The target is a four helix bundle protein.

Target sequence: MKEIIKNRTKKFASDCWKLCSKFPISREYNAYCNQLIRCSSSVGANYRAACRAKSTADFINKLKIVEEEADESMYFLELFSEITDKEKIEINRLHKEVNEILSIIVSSIKTIRSRTQKS

Starting nanobody (VHH), numbered sequentially along the chain: QLQLVETGGGLVKPGGSLRLSCVVSGFEVGILRMAWVRQAPGKELEWVSSIRAGLDEIYYEDSVKGRFTISTDNAKNTLYLQMSSLKPEDTAVYYCARIRAKSGVYHYWGQGTQVTVSS

Here is the predicted structure of the unmutated complex.
Amino acid sequence: MKEIIKNRTKKFASDCWKLCSKFPISREYNAYCNQLIRCSSSVGANYRAACRAKSTADFINKLKIVEEEADESMYFLELFSEITDKEKIEINRLHKEVNEILSIIVSSIKTIRSRTQKS
Amino acid sequence: QLQLVETGGGLVKPGGSLRLSCVVSGFEVGILRMAWVRQAPGKELEWVSSIRAGLDEIYYEDSVKGRFTISTDNAKNTLYLQMSSLKPEDTAVYYCARIRAKSGVYHYWGQGTQVTVSS
Repeated sequence: MKEIIKNRTKKFASDCWKLCSKFPISREYNAYCNQLIRCSSSVGANYRAACRAKSTADFINKLKIVEEEADESMYFLELFSEITDKEKIEINRLHKEVNEILSIIVSSIKTIRSRTQKS
Repeated sequence: QLQLVETGGGLVKPGGSLRLSCVVSGFEVGILRMAWVRQAPGKELEWVSSIRAGLDEIYYEDSVKGRFTISTDNAKNTLYLQMSSLKPEDTAVYYCARIRAKSGVYHYWGQGTQVTVSS
């Protein structure tokens, strides 16, 4: 399961980079593209860091960073949906993909918290 | 496209109860940071409560603790604020909002719903 998510988040980052390469070169597009590339890459990088966590608490904290970067990625994809008519299908596909990644991360945190709280 | 539609406001006597609803379109309410904020006439916006339902993270402003309950219904994609023991000081327009995970700044607001607590 961890390897599936590592590969999926890496693919998401690569696809966001490819999306940005299709946009016009302008100050406005470049600014948002740089942000999307940064945060979409950070999703997978921080997930891999979480996989190396030394404790359950450390793992949860690192997964929260993953969710923050996934939420940021959703934000910039939503901005692109509002500011451009270009690449609508791919923007929507990537938005759905990062929404699924975020749901997996949130569910993982909830499951781990339930186990560590011992009821 | 993100839409937030608040309903459930009205006129109620002190000590009464109301339930506010916020129907969310365009993304899943359960995985986002959502909030209720309010604005009394002539005053600044005031944070009331926030939730990240997928993580069971719920917070309240001190003056509403024990009286208000925030929740979500993921099947209906709806955010709720159950208000009880209402006071004249709770009179305001109530908005639901999506909070940006990284900055805590409010991304989106609905049009709001009026709550009036008076004899």

All structures and changes in binding described here are computational predictions, not laboratory measurements.

## Variant 1: I31S/E57W

In the starting binder, Ile31 of CDR1 rests against target Leu102 and Ser103, while Glu57 of CDR2 forms a salt bridge with target Arg113. With serine and tryptophan in their places, the variant is predicted to bind worse and is set aside. It cannot be placed reliably on the target. Lost packing, a lost charge pair or both could be responsible.

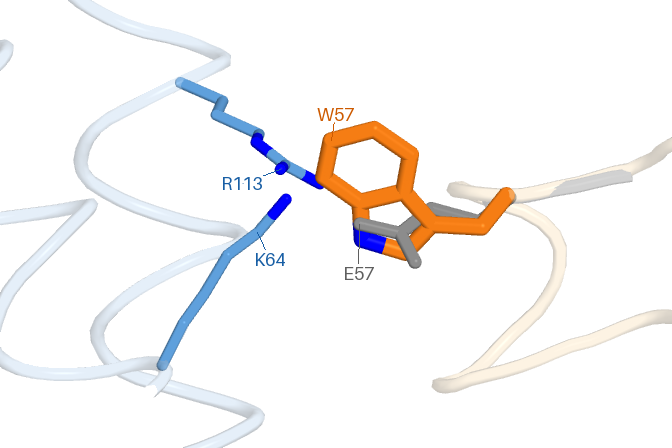
E57W overlaid on the earlier pose, with the old side chain in gray, the new one in orange and target Lys64 and Arg113 in blue. These views use one predicted model apiece and draw its polar contacts as dashes; some don't hold up in repeat predictions, and the text doesn't count them.

## Variant 2: L32W

This edit enlarges Leu32 of CDR1, which only grazes target Asp71. Predicted affinity decreases, so the starting design stands. No dependable binding geometry emerges, perhaps because the indole ring needs more room than the site offers.

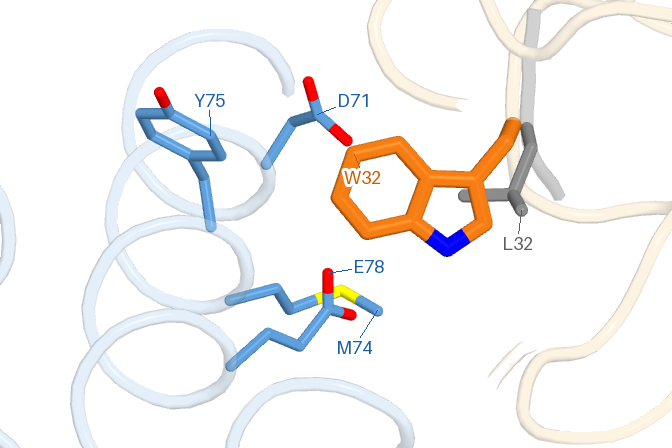
L32W overlaid on the earlier pose, near target Asp71, Met74, Tyr75 and Glu78.

## Variant 3: I31Y

Binder Ile31, which lies against target Leu102 and Ser103, now becomes tyrosine. Predicted binding is improved, making this the best design so far.

Tyr31 keeps both contacts, reaches target Val106 and makes a backbone hydrogen bond with target Asn99. Binder Phe27, Leu32 and Arg52 also gain packing against target Ser81, Met74 and Glu67, respectively. The larger ring probably covers more of the helix surface and helps the surrounding loops settle.

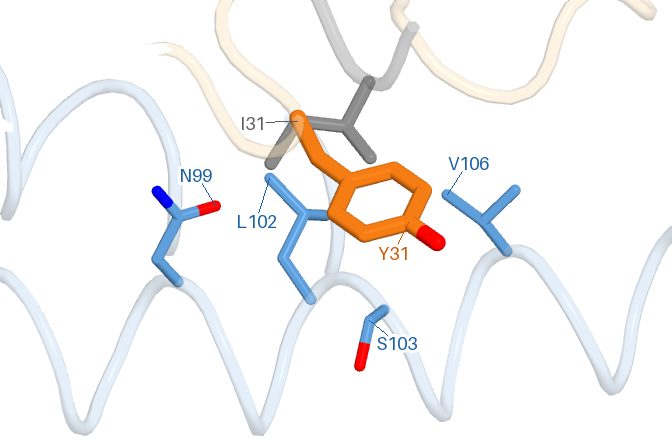
I31Y with target Asn99, Leu102, Ser103 and Val106.

## Variant 4: A101V

Ala101 of CDR3 touches target Asp71 and makes a backbone hydrogen bond to it. Valine here leaves predicted binding essentially unchanged, and variant 3 remains the best design so far.

Val101 preserves those interactions and also meets target Glu68. Elsewhere, binder Asp56 gains a salt bridge to target Lys110, while binder His107 loses a hydrogen bond to target Tyr75. The gains and the loss may cancel.

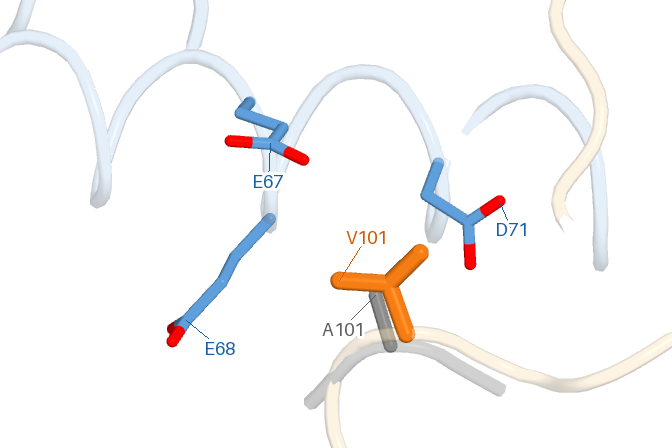
A101V with target Glu67, Glu68 and Asp71.

## Variant 5: A101V/H107V

The same edit beside target Asp71 is paired with replacement of CDR3 His107, which both packs against target Tyr75 and hydrogen-bonds to it. The variant is predicted to bind better, and both edits are carried forward.

Val101 makes the contacts it made in variant 4, and Val107 stays against target Tyr75. Binder Tyr108 now joins it there, and binder Arg98 adds packing against target Glu78. Comparison with variant 4 points to H107V as the useful addition, although it may depend on Val101. Nonpolar packing around the target's ring seems to matter more than the hydrogen bond.

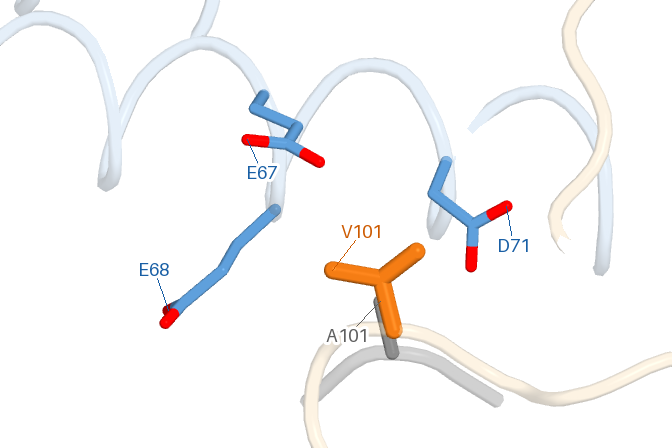
The A101V edit of this pair, with target Glu67, Glu68 and Asp71.

## Variant 6: E57L/I99V

Binder Glu57 now lies near the like-charged target Glu67, and Ile99 of CDR3 has only marginal contact with target Asp71. Changing them to leucine and valine sharply reduces predicted binding, and neither edit is kept. The modelled complex is too uncertain to show the cause.

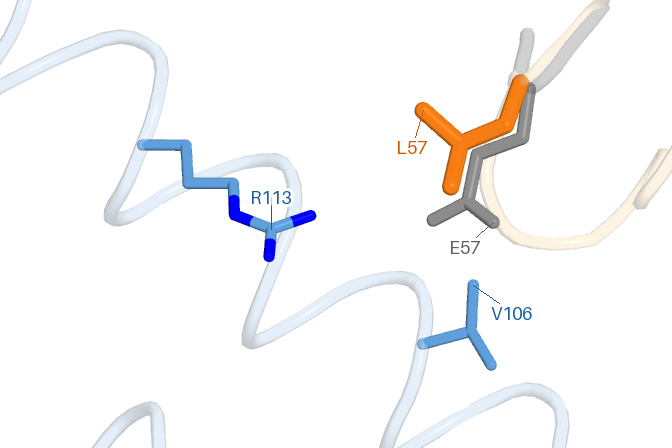
E57L overlaid on the earlier pose, near target Val106 and Arg113.

## Variant 7: E57L

Here binder Glu57 is replaced alone, removing its negative charge from the vicinity of target Glu67. The variant is predicted to bind much worse, so this edit does harm even without I99V and is dropped.

Leu57 finds no lasting partner. Binder Lys102 gains a salt bridge to target Glu69, but binder Phe27 loses target Ile91 and Asn92, and binder Glu28 no longer packs against target Lys96. Local contacts do not explain the result, though these distant changes suggest that the binder shifts. Removing an apparent repulsion need not help.

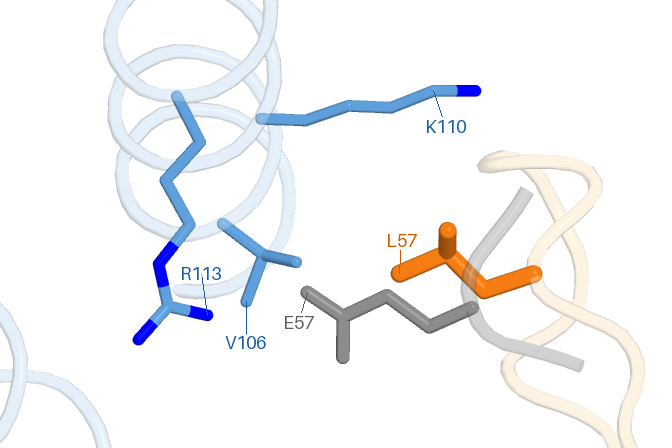
E57L with target Val106, Lys110 and Arg113.

## Variant 8: F27Y/R33Y

Two CDR1 residues become tyrosine: Phe27, nestled among target Glu78, Ser81, Ile91, Asn92 and His95, and Arg33, which has no consistent partner. The pair is predicted to be strongly deleterious and is discarded. No reliable complex is found. An added hydroxyl may fit poorly in the crowded site of Phe27, or the charge of Arg33 may matter near this acidic surface.

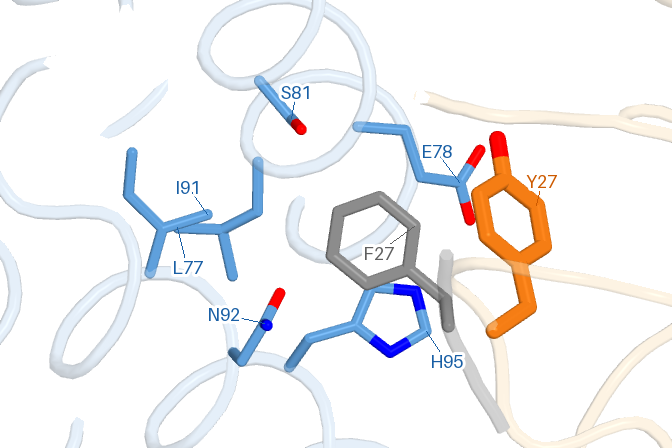
F27Y overlaid on the earlier pose, among target Leu77, Glu78, Ser81, Ile91, Asn92 and His95.

## Variant 9: Y31S/R52F

Serine replaces binder Tyr31, which contacts target Asn99, Leu102 and Ser103, and phenylalanine replaces CDR2 Arg52, which is salt-bridged to target Glu67. Predicted affinity decreases, leaving variant 5 in place.

Ser31 touches and hydrogen-bonds to target Asn99, and Phe52 meets target Leu102. The salt bridge is gone, however, and binder Phe27 and Glu28 lose the same packing as in variant 7. The new contacts apparently fail to compensate, though neither edit can be blamed alone.

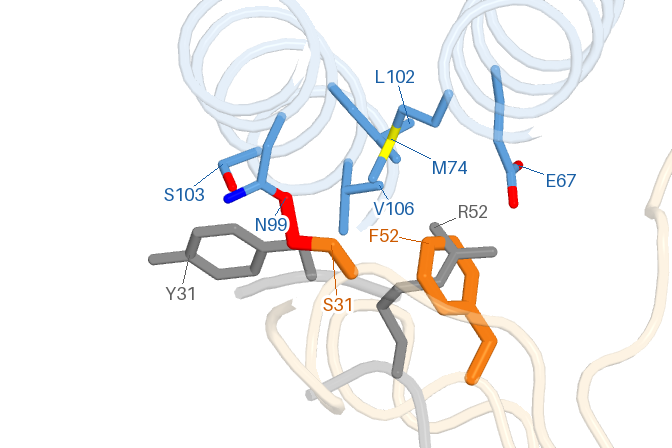
Y31S/R52F with target Glu67, Met74, Asn99, Leu102, Ser103 and Val106.

## Variant 10: Y31F/I99Y

Binder Tyr31, against target Asn99, Leu102 and Ser103, loses its hydroxyl, while binder Ile99, just brushing target Asp71, becomes aromatic. Predicted binding is greatly reduced, and both edits are rejected. Without a trustworthy pose, the missing hydroxyl and crowding in CDR3 are both plausible causes.

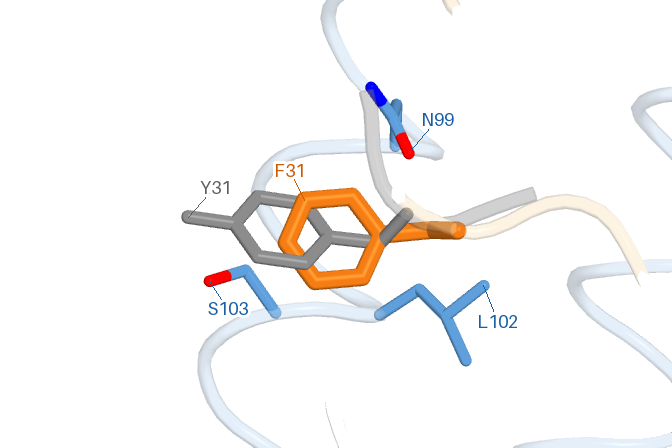
Y31F with target Asn99, Leu102 and Ser103.

## Variant 11: Y31R

Arginine takes the place of binder Tyr31 at the same patch of target Asn99, Leu102 and Ser103. The variant is predicted to bind far worse, so tyrosine stays. The new contacts cannot be assigned with confidence, but a flexible, charged chain is probably a poor substitute for a flat ring.

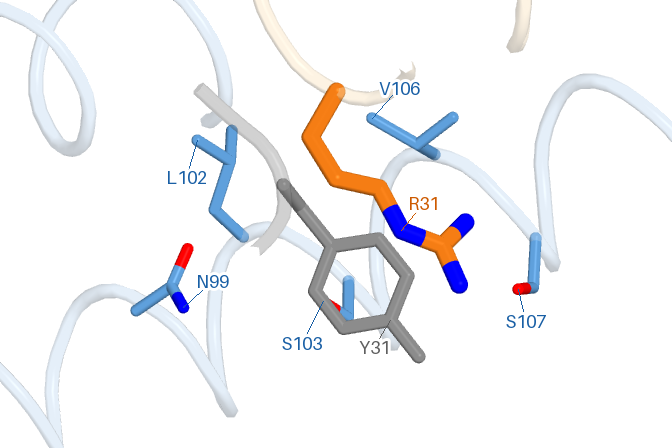
Y31R with target Asn99, Leu102, Ser103, Val106 and Ser107.

## Variant 12: S103G

The binder's own Ser103, in CDR3, makes no persistent contact with the target. Changing it to glycine is predicted to be beneficial and gives the best design so far. Gly103 has no stable partner either, so contacts do not account for the gain. Glycine may let the loop adopt a more favorable backbone shape.

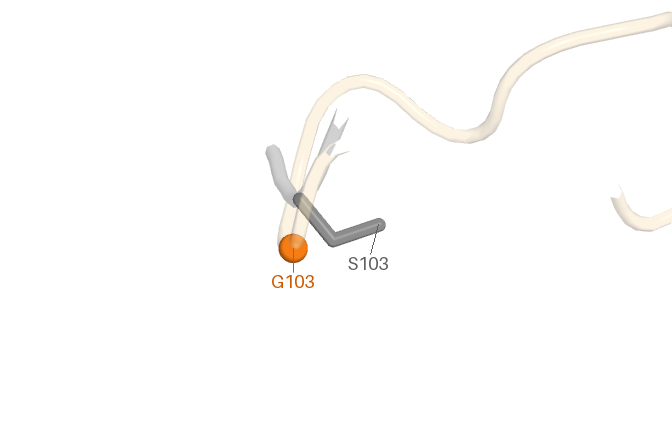
S103G in the binder, with no target residue near enough to be drawn.

## Variant 13: R100L

Arg100 of CDR3 forms a salt bridge with target Glu72 and leans on target Tyr75. With leucine here, predicted binding is reduced, and arginine is retained. Leu100 still touches target Tyr75 but cannot pair with the glutamate, which is the likely cost. Binder Glu28 also loses a backbone hydrogen bond with target Asn99.

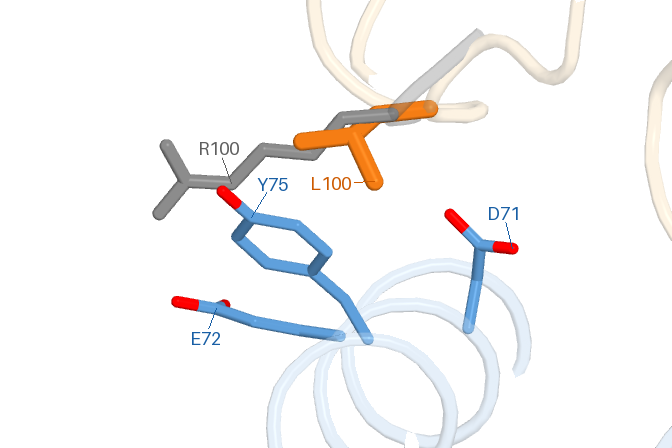
R100L with target Asp71, Glu72 and Tyr75.

## Variant 14: G54S/L55V

These edits alter neighbors in CDR2 that hardly engage the target: Gly54 skims target Val106, and Leu55 just reaches target Lys110. Predicted affinity increases, and the variant becomes the best design so far.

Ser54 hydrogen-bonds to target Asn99, while Val55 sits against target Ser103 and Val106 and makes a backbone hydrogen bond to target Lys110. Binder Tyr31 gains target His95 and Lys96, and binder Gln1 hydrogen-bonds to target Glu82, although binder Glu28 loses its ties to target Lys96 and Asn99. A small hydroxyl beside a compact nonpolar group seems to suit this partly polar helix face, but the two contributions cannot be separated.

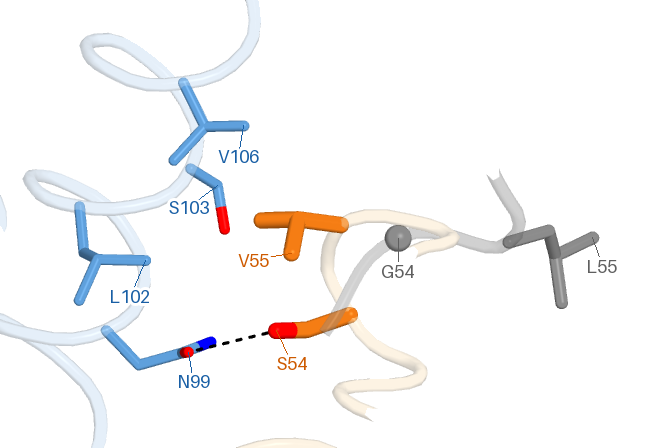
G54S/L55V with target Asn99, Leu102, Ser103 and Val106, the old binder overlaid on the new pose.

## Variant 15: R52Y/V101A

Binder Arg52 now pairs with target Asp71 and touches target Leu102, while binder Val101 contacts target Glu68 and Asp71. Substituting tyrosine and alanine causes a large decrease in predicted affinity, and neither is adopted. No convincing pose results. Since alanine and valine at position 101 behave similarly in variant 4, losing the arginine is the likelier cause, though that comparison comes from a different background.

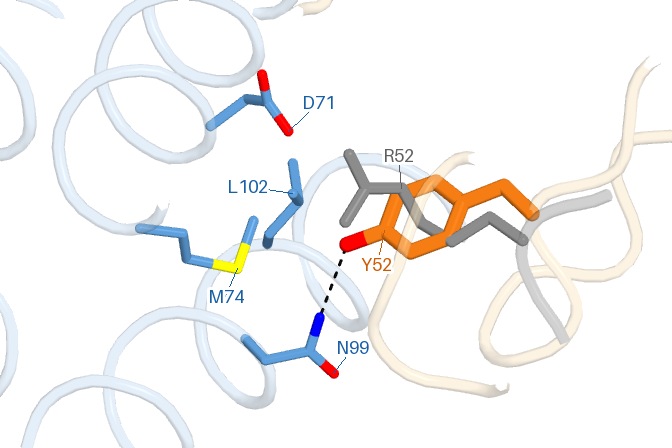
R52Y with target Asp71, Met74, Asn99 and Leu102.

## Variant 16: R100L

Leucine again replaces binder Arg100, which still engages target Glu72 and Tyr75 after the CDR2 edits. The variant is predicted to bind worse and is not kept.

Once more the packing survives and the salt bridge does not. Binder Tyr108 gains a hydrogen bond to target Glu82 as binder Gln1 loses one, binder Tyr31 leaves target His95, and binder Arg33 loses a salt bridge to target Glu67. The same outcome in two backgrounds strengthens the case for a positive charge here.

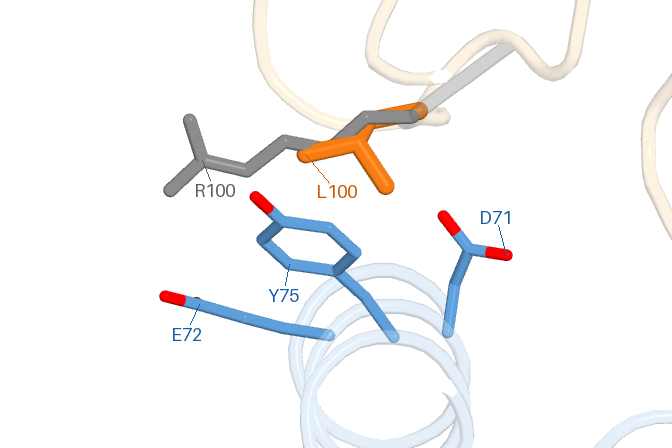
R100L beside target Asp71, Glu72 and Tyr75.

## Variant 17: Y31T

Binder Tyr31, now lying across target His95, Lys96 and Asn99, becomes threonine. The edit is predicted to be strongly deleterious and is discarded. The binder's placement is uncertain, but threonine offers a hydroxyl without a ring, suggesting that tyrosine's reach and broad surface are important.

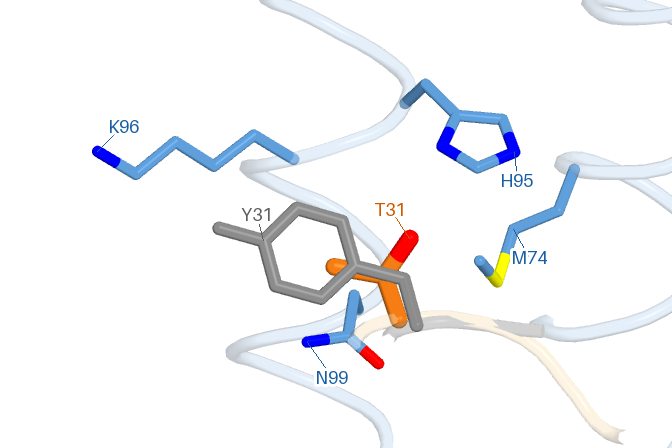
Y31T overlaid on the earlier pose, near target Met74, His95, Lys96 and Asn99.

## Variant 18: D56G/R100L

Glycine replaces CDR2 Asp56, in slight contact with target Lys110, and leucine replaces binder Arg100 at target Glu72 and Tyr75. Predicted binding is greatly reduced, and the pair is rejected.

Gly56 remains marginal, Leu100 keeps only target Tyr75, and the losses elsewhere match variant 16. The steeper decline implies an added cost from D56G that the contacts leave unexplained, possibly a loosening of CDR2.

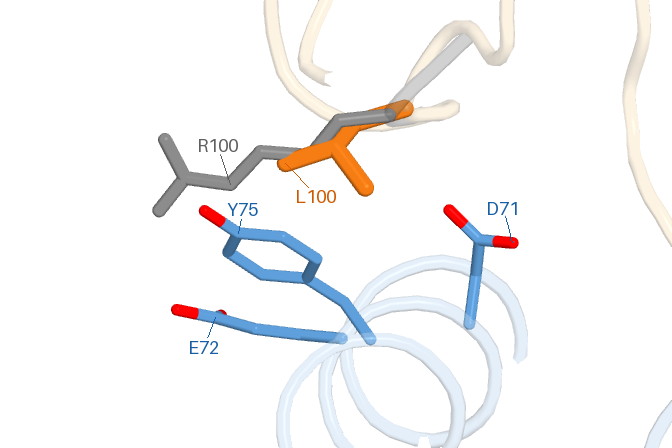
The R100L edit of this pair, with target Asp71, Glu72 and Tyr75.

## The final design and what the target favors

The best design overall is variant 14, carrying I31Y/G54S/L55V/A101V/S103G/H107V. It is predicted to bind far better than the starting nanobody, with moderate confidence in the modelled interface.

Final sequence: QLQLVETGGGLVKPGGSLRLSCVVSGFEVGYLRMAWVRQAPGKELEWVSSIRASVDEIYYEDSVKGRFTISTDNAKNTLYLQMSSLKPEDTAVYYCARIRVKGGVYVYWGQGTQVTVSS

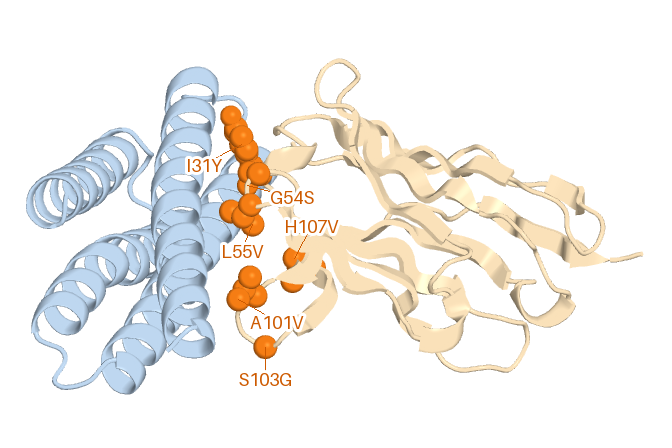
The whole final complex, with the target in pale blue, the binder in pale orange and side chains that differ from the start as orange spheres.

Along the target's acidic helix, the predictions favor positive charge. Binder Arg33 pairs with target Glu67, Arg52 with Asp71, Arg98 with Asp71 and Glu78, and Arg100 with Glu72, although only Arg100 is tested alone. Compact nonpolar residues fit alongside, with binder Val101 at target Glu68 and Asp71, and binder Val107 joining Tyr108 against target Tyr75. Glycine is preferred to serine at binder position 103.

Toward the target's C-terminal helix, the predictions favor aromatic rings in CDR1: Phe27 by target Ile91 and His95 and, with the clearest support, Tyr31 across target His95, Lys96 and Asn99. In CDR2 they favor the pairing of a small hydrogen-bonding residue at 54 with valine at 55.

They argue against threonine or arginine at binder position 31, tryptophan at 32, leucine at 57 or 100, and probably glycine at 56. Several of these positions have little direct contact with the target, so sparse contact alone does not make a residue safe to change.